# Reading a minibinder's interface with a GAF domain, swap by swap

The target is a GAF domain-containing protein, and the sequence shown may be just one domain of it.

Target: MTDKLTNLSNAASLLWHALHSLAAPSNAVNWAGFYVLDPLAPGQLILGPFQGKVACQTIRFGRGVCGAAAATAETQLVRDVDAFPGHIACDGDSKSEIVVPIVAQGGKVVAIIDIDCAVLDGFDEVDQQWLEKLAALLAEGCDW

The binder is a helical minibinder of 67 residues.

Starting binder: SEEELREKAREILKELAREKFGPGAGEIAALLVDMAYEKVKKNPDDPEYKKNSEFSPEFAERVVKNQ

Co-folded model of the target and the binder:
Amino acid sequence: MTDKLTNLSNAASLLWHALHSLAAPSNAVNWAGFYVLDPLAPGQLILGPFQGKVACQTIRFGRGVCGAAAATAETQLVRDVDAFPGHIACDGDSKSEIVVPIVAQGGKVVAIIDIDCAVLDGFDEVDQQWLEKLAALLAEGCDW
Amino acid sequence: SEEELREKAREILKELAREKFGPGAGEIAALLVDMAYEKVKKNPDDPEYKKNSEFSPEFAERVVKNQ
């Protein structure tokens, strides 16, 4: 895998369909995709390939669930977005969220996987474990 | 066995993804099949979940049969 845009586009589509092929809560996922480092703005992510409604165009490091994942380089598993301090709602229908950072060689966060769900507790440790494996595959296989 | 059927389905889906989307898509598809399968297994007492989930053992069997 080398072409970042193609690989992220395919991953977003495959992730969306895989989750929507499962029963609740996974079929209530309402957004799945990526934010990538903004080449024009340090400390900011820009919307990458995704499935779902149009979302926030940019995410600043440290702000919201996505920004927390980018700033900490750690997965943010949020069972209730309304309980997350500083949550930024790009879509008001989202109730839970998982954000997994893609960390390239040298420890740099180059992108995030972001998945939103319209019901509480949409994600758990199984999602986290496999999405972290996906992030590692993309980190190693793409041109970052 | 169920494990053998899953592994066959995984390899078939990997090859189909490579053919449709290019060589990197196979590994992505394989990871997502594994994730979906583990989520189905986490709900062993819900037969509707198993029966209706696309990445279930029943789905794996259909993939193998249709190859």

The site on the target includes a helical stretch from N10 to L19, the adjoining residues S21 to S26, and a second stretch from D124 to L138. The binder meets it mainly with its second helix and the loop that follows.

All structures and binding effects here are computed, and none is measured. Each trial makes one or more swaps in the template, meaning the best design so far, and is compared with it.

## Trial 1: A25L+V40L

Binder A25 and V40 lie in the second helix, where A25 grazes target N10 and L14, and V40 grazes target L22. What happens when both become leucine?

Prediction: The modelled interface improves greatly, and this design becomes the template. L25 rests against N10 and L14, and L40 against L22. Longer nonpolar side chains probably fill gaps, though this trial cannot divide the credit between them.

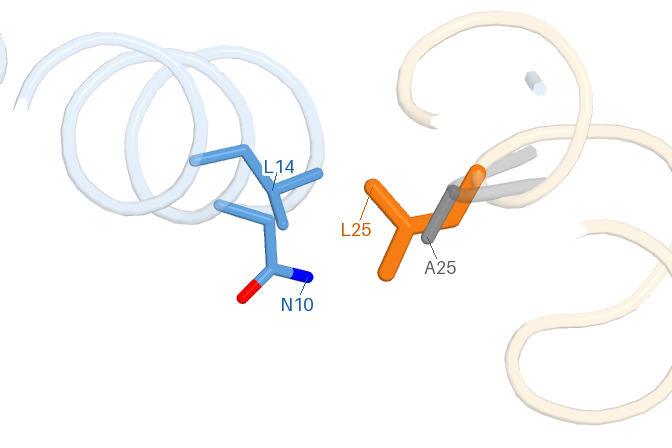
A25L beside target N10 and L14, with the old side chain gray, the new one orange and target residues blue. Only one of the repeated predictions is pictured each time, with dashes for its possible hydrogen bonds; the text goes by what most predictions agree on, which may be fewer bonds.

## Trial 2: M35R+S53K

Binder M35, in the middle of the second helix, nestles among target L19, W130 and L131. Loop residue S53 has no lasting target contact. How do positive charges fare here?

Prediction: The pair ranks lower and is dropped. R35 forms a salt bridge with target D127 and a hydrogen bond with S26, which binder K39 loses. It keeps W130 but leaves both leucines, while K53 stays clear of the target. The new polar bonds may not repay the lost nonpolar packing.

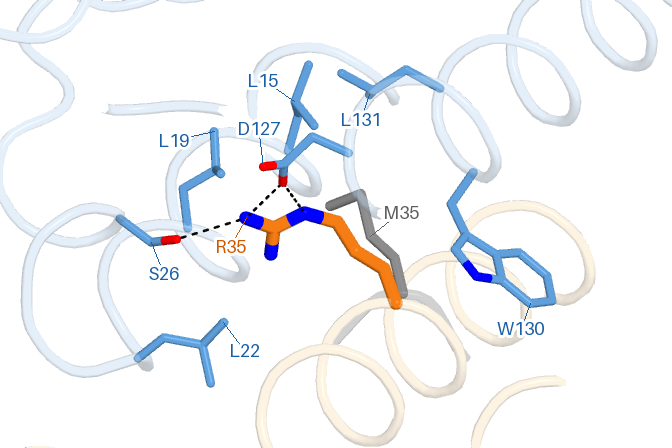
M35R with target residues including L19, S26, D127, W130 and L131.

## Trial 3: M35V+E48S

Binder M35 fills the space by target L19, W130 and L131, while loop residue E48 only brushes target S21. What do smaller side chains do?

Prediction: Computed binding goes down sharply, and the template stays. No reliable bound arrangement emerges, so there are no new contacts to read. Short, branched valine may lack methionine's reach, but E48S could contribute too.

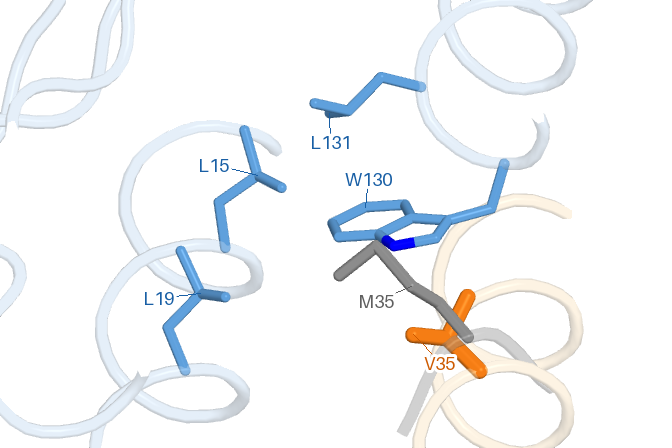
M35V with target L15, L19, W130 and L131.

## Trial 4: E61K

Binder E61, in the third helix, makes no regular contact with the target. Does reversing its charge matter?

Prediction: The design ranks about level with the template, and the swap is not kept. K61 also stays off the target. Nearer the interface, binder D46 loses a hydrogen bond to the backbone of target A23 while binder E48 gains contact with A23, at no apparent net cost.

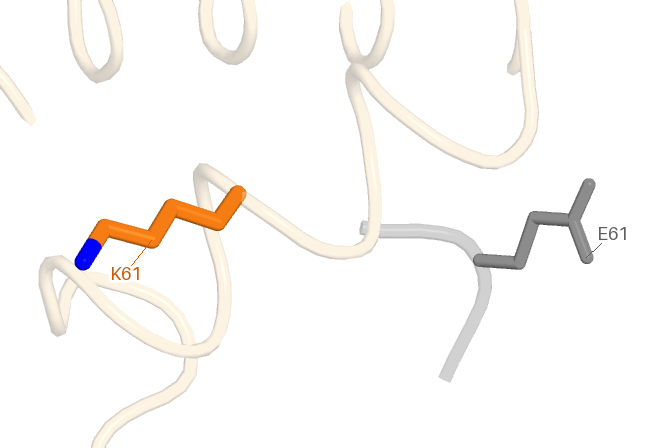
E61K, with the old binder laid onto the new pose and no target residue near enough to draw.

## Trial 5: F21P+I28L

Binder F21, in the first helix, lightly touches target L14. I28, in the second, sits against target M1, A11 and L134. How do proline and an isomer of isoleucine compare?

Prediction: They come out far behind and are discarded. P21 skims target N10. L28 touches N7 and A11 but loses M1 and L134, and binder L25 slips off L14. Either the changed branching or proline's strain on the helix could be responsible.

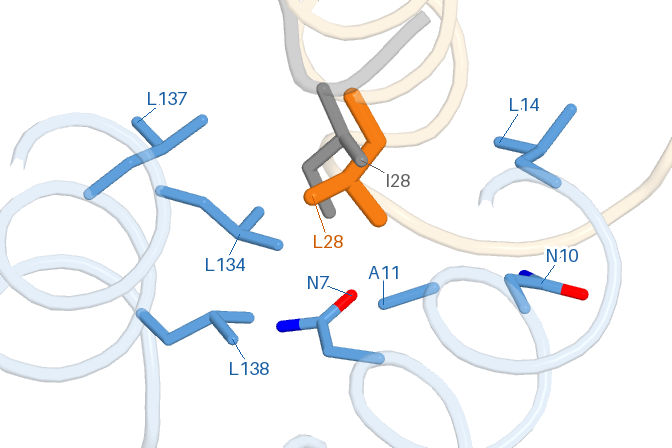
I28L with target residues including N7, A11, L14 and L134.

## Trial 6: L31E

Binder L31, in the second helix, lies against target W130, K133 and L134. With a lysine so close, what does glutamate do?

Prediction: The modelled interface deteriorates badly, so L31 stays. E31 retains only K133, without forming a salt bridge. A charged group probably suits the nonpolar surface of W130 and L134 poorly.

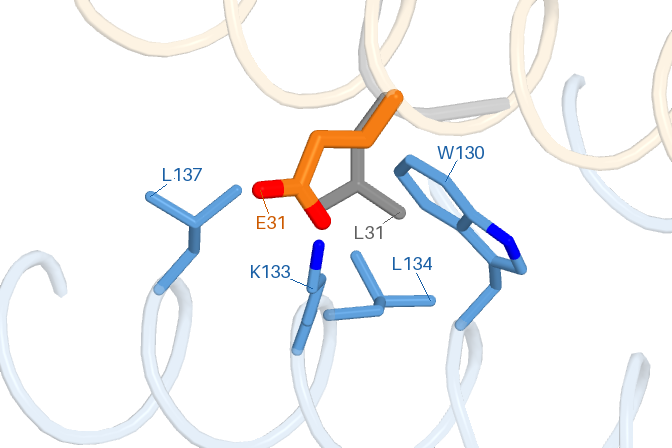
L31E with target W130, K133, L134 and L137.

## Trial 7: R10P

Binder R10, in the first helix, makes only glancing contact with target W130. What follows if it becomes proline?

Prediction: The swap is expected to hurt a great deal and is rejected. P10 has no stable target contact, but so small a loss hardly explains the result. Proline lacks the backbone hydrogen that helices rely on, and arginine itself may help support the binder's fold.

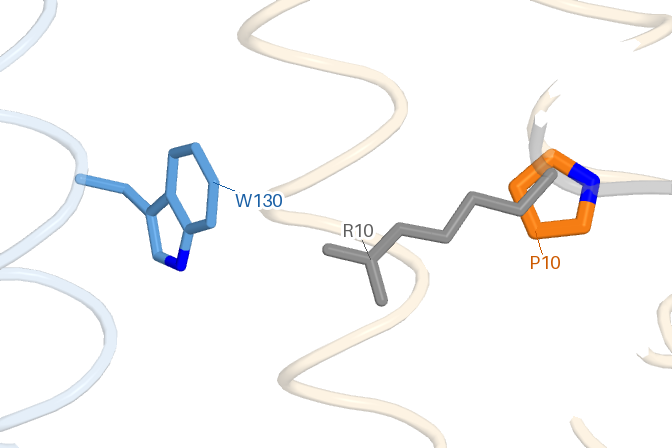
R10P beside target W130.

## Trial 8: E38N

Binder E38, in the second helix, leans on target W130. Does a shorter, neutral side chain change anything?

Prediction: Computed binding goes down, and E38 is retained. N38 still touches W130, so the contacts offer little explanation. Glutamate's charge or its stronger preference for helices may matter.

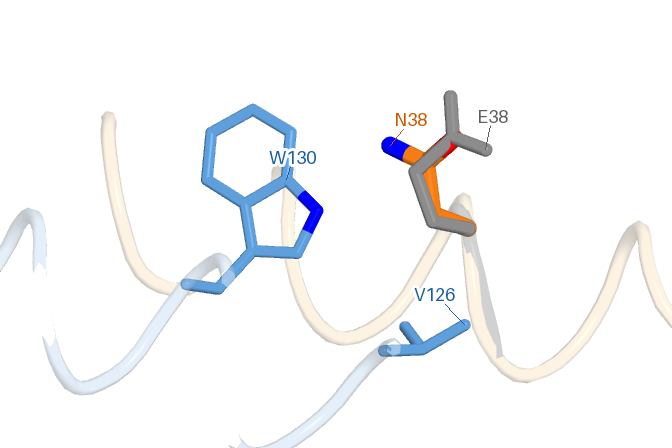
E38N with target V126 and W130.

## Trial 9: M35E

Binder M35 contacts target L19, W130 and L131. How does an acid of similar length perform in its place?

Prediction: It ranks far lower, leaving the template unchanged. The model finds no convincing way to dock this binder. A negative charge among nonpolar residues, close to target D127, is the likely problem, and this time the loss belongs to position 35 alone.

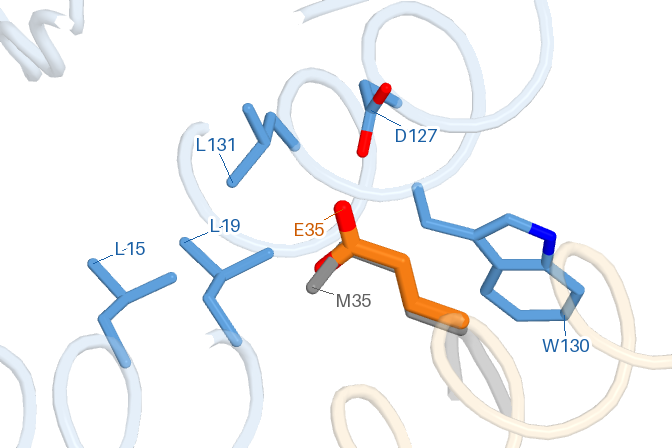
M35E with target L15, L19, D127, W130 and L131.

## Trial 10: L16E+L40V

Binder L16, in the first helix, has no consistent target contact, while L40 presses on target L22. What comes of an acid at 16 and the original valine at 40?

Prediction: The pair comes out ahead and becomes the template. E16 stays away from the target and V40 only grazes L22, but binder Y49 gains contact with L22 and a hydrogen bond to the A23 backbone. The same Y49 contacts appear with L31E, so they guarantee nothing. Neither swap can claim the gain alone, though leucine at 40 looks dispensable.

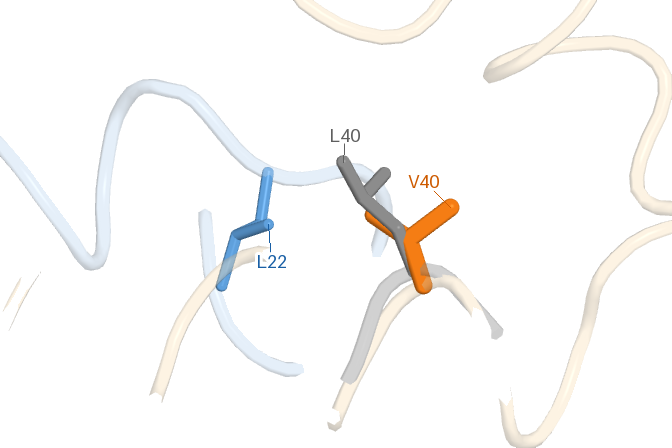
L40V beside target L22.

## Trial 11: F55K

Binder F55, in the loop, covers target S21 and L22. How does lysine do in place of the ring?

Prediction: The modelled interface deteriorates, and F55 remains. K55 finds no lasting partner, and binder Y49 loses its hold on target L22 and A23. The ring probably both covers L22 and steadies the loop.

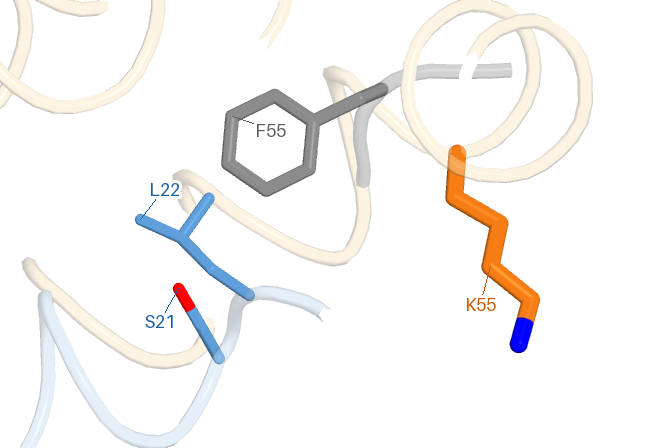
F55K with target S21 and L22.

## Trial 12: E61K

Binder E61 is still out of contact with the target, but the template now carries E16 and V40. What does the charge reversal do in this setting?

Prediction: The design ranks higher and becomes the template. K61 makes no steady target contact, although binder D46 now touches target A23. The contacts do not explain the gain well. Since the same swap is neutral in trial 4, its effect may depend on the rest of the binder, perhaps on overall charge.

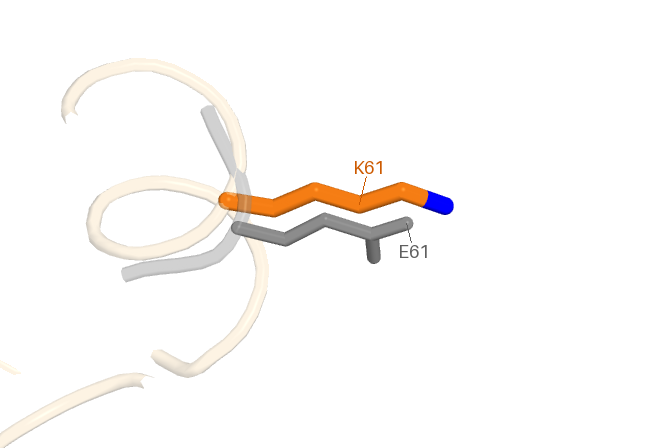
E61K, with no target residue close enough to be drawn.

## Trial 13: L25A+K61E

Binder L25 rests on target N10 and L14, while K61 sits away from the interface. What happens when both return to their starting residues?

Prediction: Computed binding falls steeply, and neither reversal is kept. A25 hardly reaches N10 and L14, and E61 has no steady contact. The drop is larger than the gain from E61K, which suggests, together with trial 1, that leucine at 25 matters considerably.

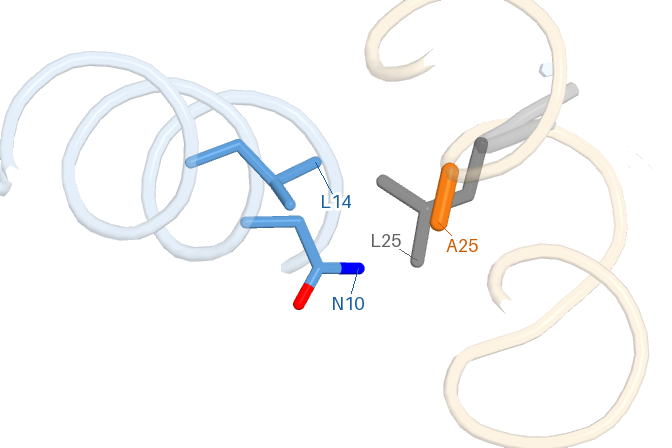
L25A beside target N10 and L14.

## Trial 14: K39Y+K42E

In the second helix, binder K39 forms a salt bridge with target D127, hydrogen bonds to S26 and touches L22 and V126. K42 pairs with target D124 and E125 and also touches V126. How do tyrosine and glutamate compare?

Prediction: The design lands far behind the template, which keeps both lysines. Y39 holds L22 and V126 and hydrogen bonds to D127, but E42 loses the target and the salt bridges from both positions vanish. This acidic patch probably favors positive partners, though the two swaps' shares are unknown.

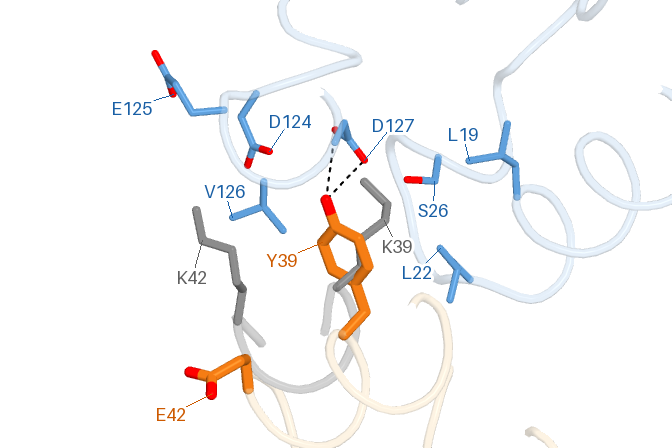
K39Y+K42E with target residues including L22, S26, D124, E125, V126 and D127.

## Trial 15: L25Y+M35W

Binder L25 meets target N10 and L14, and M35 meets L19, W130 and L131. What do large aromatic rings do at both?

Prediction: They are expected to hurt severely and are set aside. W35 keeps methionine's partners, adds L15 and hydrogen bonds to D127. However, Y25 loses L14, and binder I28 loses target A11. Extra bulk at either position may shift the helix, and added contacts at one spot need not improve the whole fit.

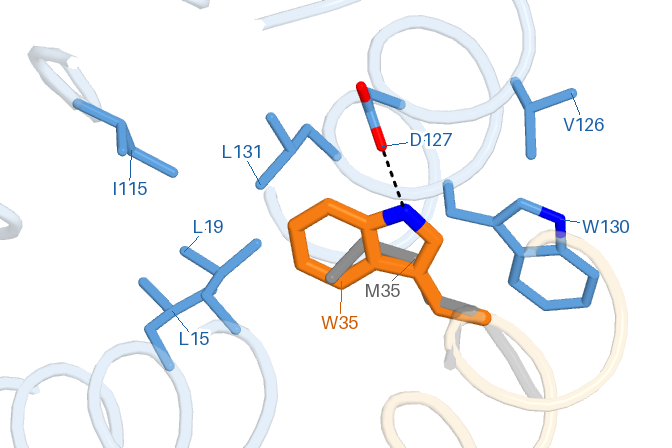
M35W with target residues including L15, L19, D127, W130 and L131.

## Trial 16: R10M+E38L

Binder R10 brushes target W130, and E38 lies against it. How do nonpolar side chains fare beside this ring?

Prediction: The pair ranks much lower and is not adopted. L38 still touches W130, M10 has no steady contact, and binder D46 and Y49 lose interactions with target A23. The cause is unclear from the contacts. R10 and E38 may stabilize the binder through their charges, which would also fit trials 7 and 8.

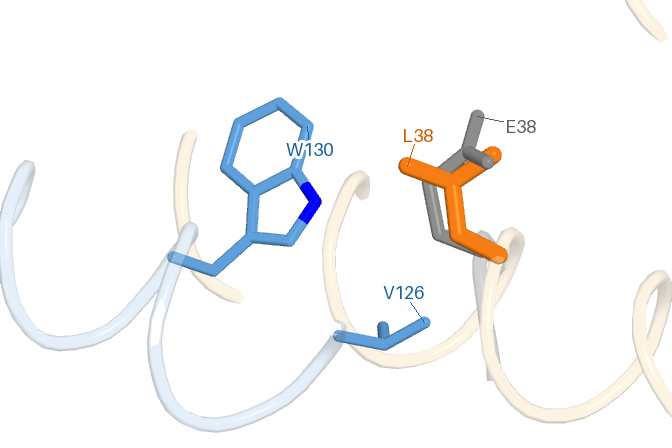
E38L with target V126 and W130.

## What the predictions favor

The best design comes from trial 12 and carries L16E+A25L+E61K. It ranks far above the start, and its interface is modelled with confidence.

Final binder: SEEELREKAREILKEEAREKFGPGLGEIAALLVDMAYEKVKKNPDDPEYKKNSEFSPEFAKRVVKNQ

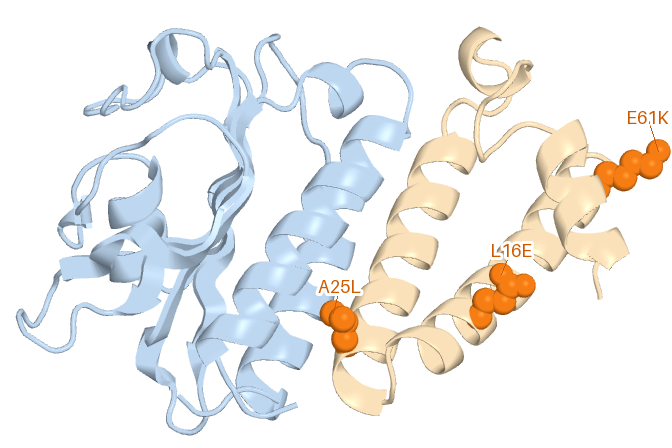
The whole final complex, with the target pale blue, the binder pale orange and side chains that differ from the start as orange spheres.

The predictions favor a helix with a fitted nonpolar face. Binder L25 covers target N10 and L14, I28 reaches A11 and L134, L31 lies on W130 and L134, and M35 fits among L19, W130 and L131. Binder L32, never varied, adds contact with target L14 and L15.

Further along, the models favor positive side chains, with binder K39 and K42 facing target D124, E125 and D127. In the loop, the aromatic binder residues Y49 and F55 cover target S21 to A23. Binder R10 and E38 appear worth keeping, while E16 and K61 accompany predicted gains without steady target contact.

The predictions argue against charges at binder positions 31, 35 and 55, and against proline in the first helix. On the evidence of paired swaps, they also disfavor removing the lysines at 39 and 42, and making 25 or 35 much smaller or much bulkier.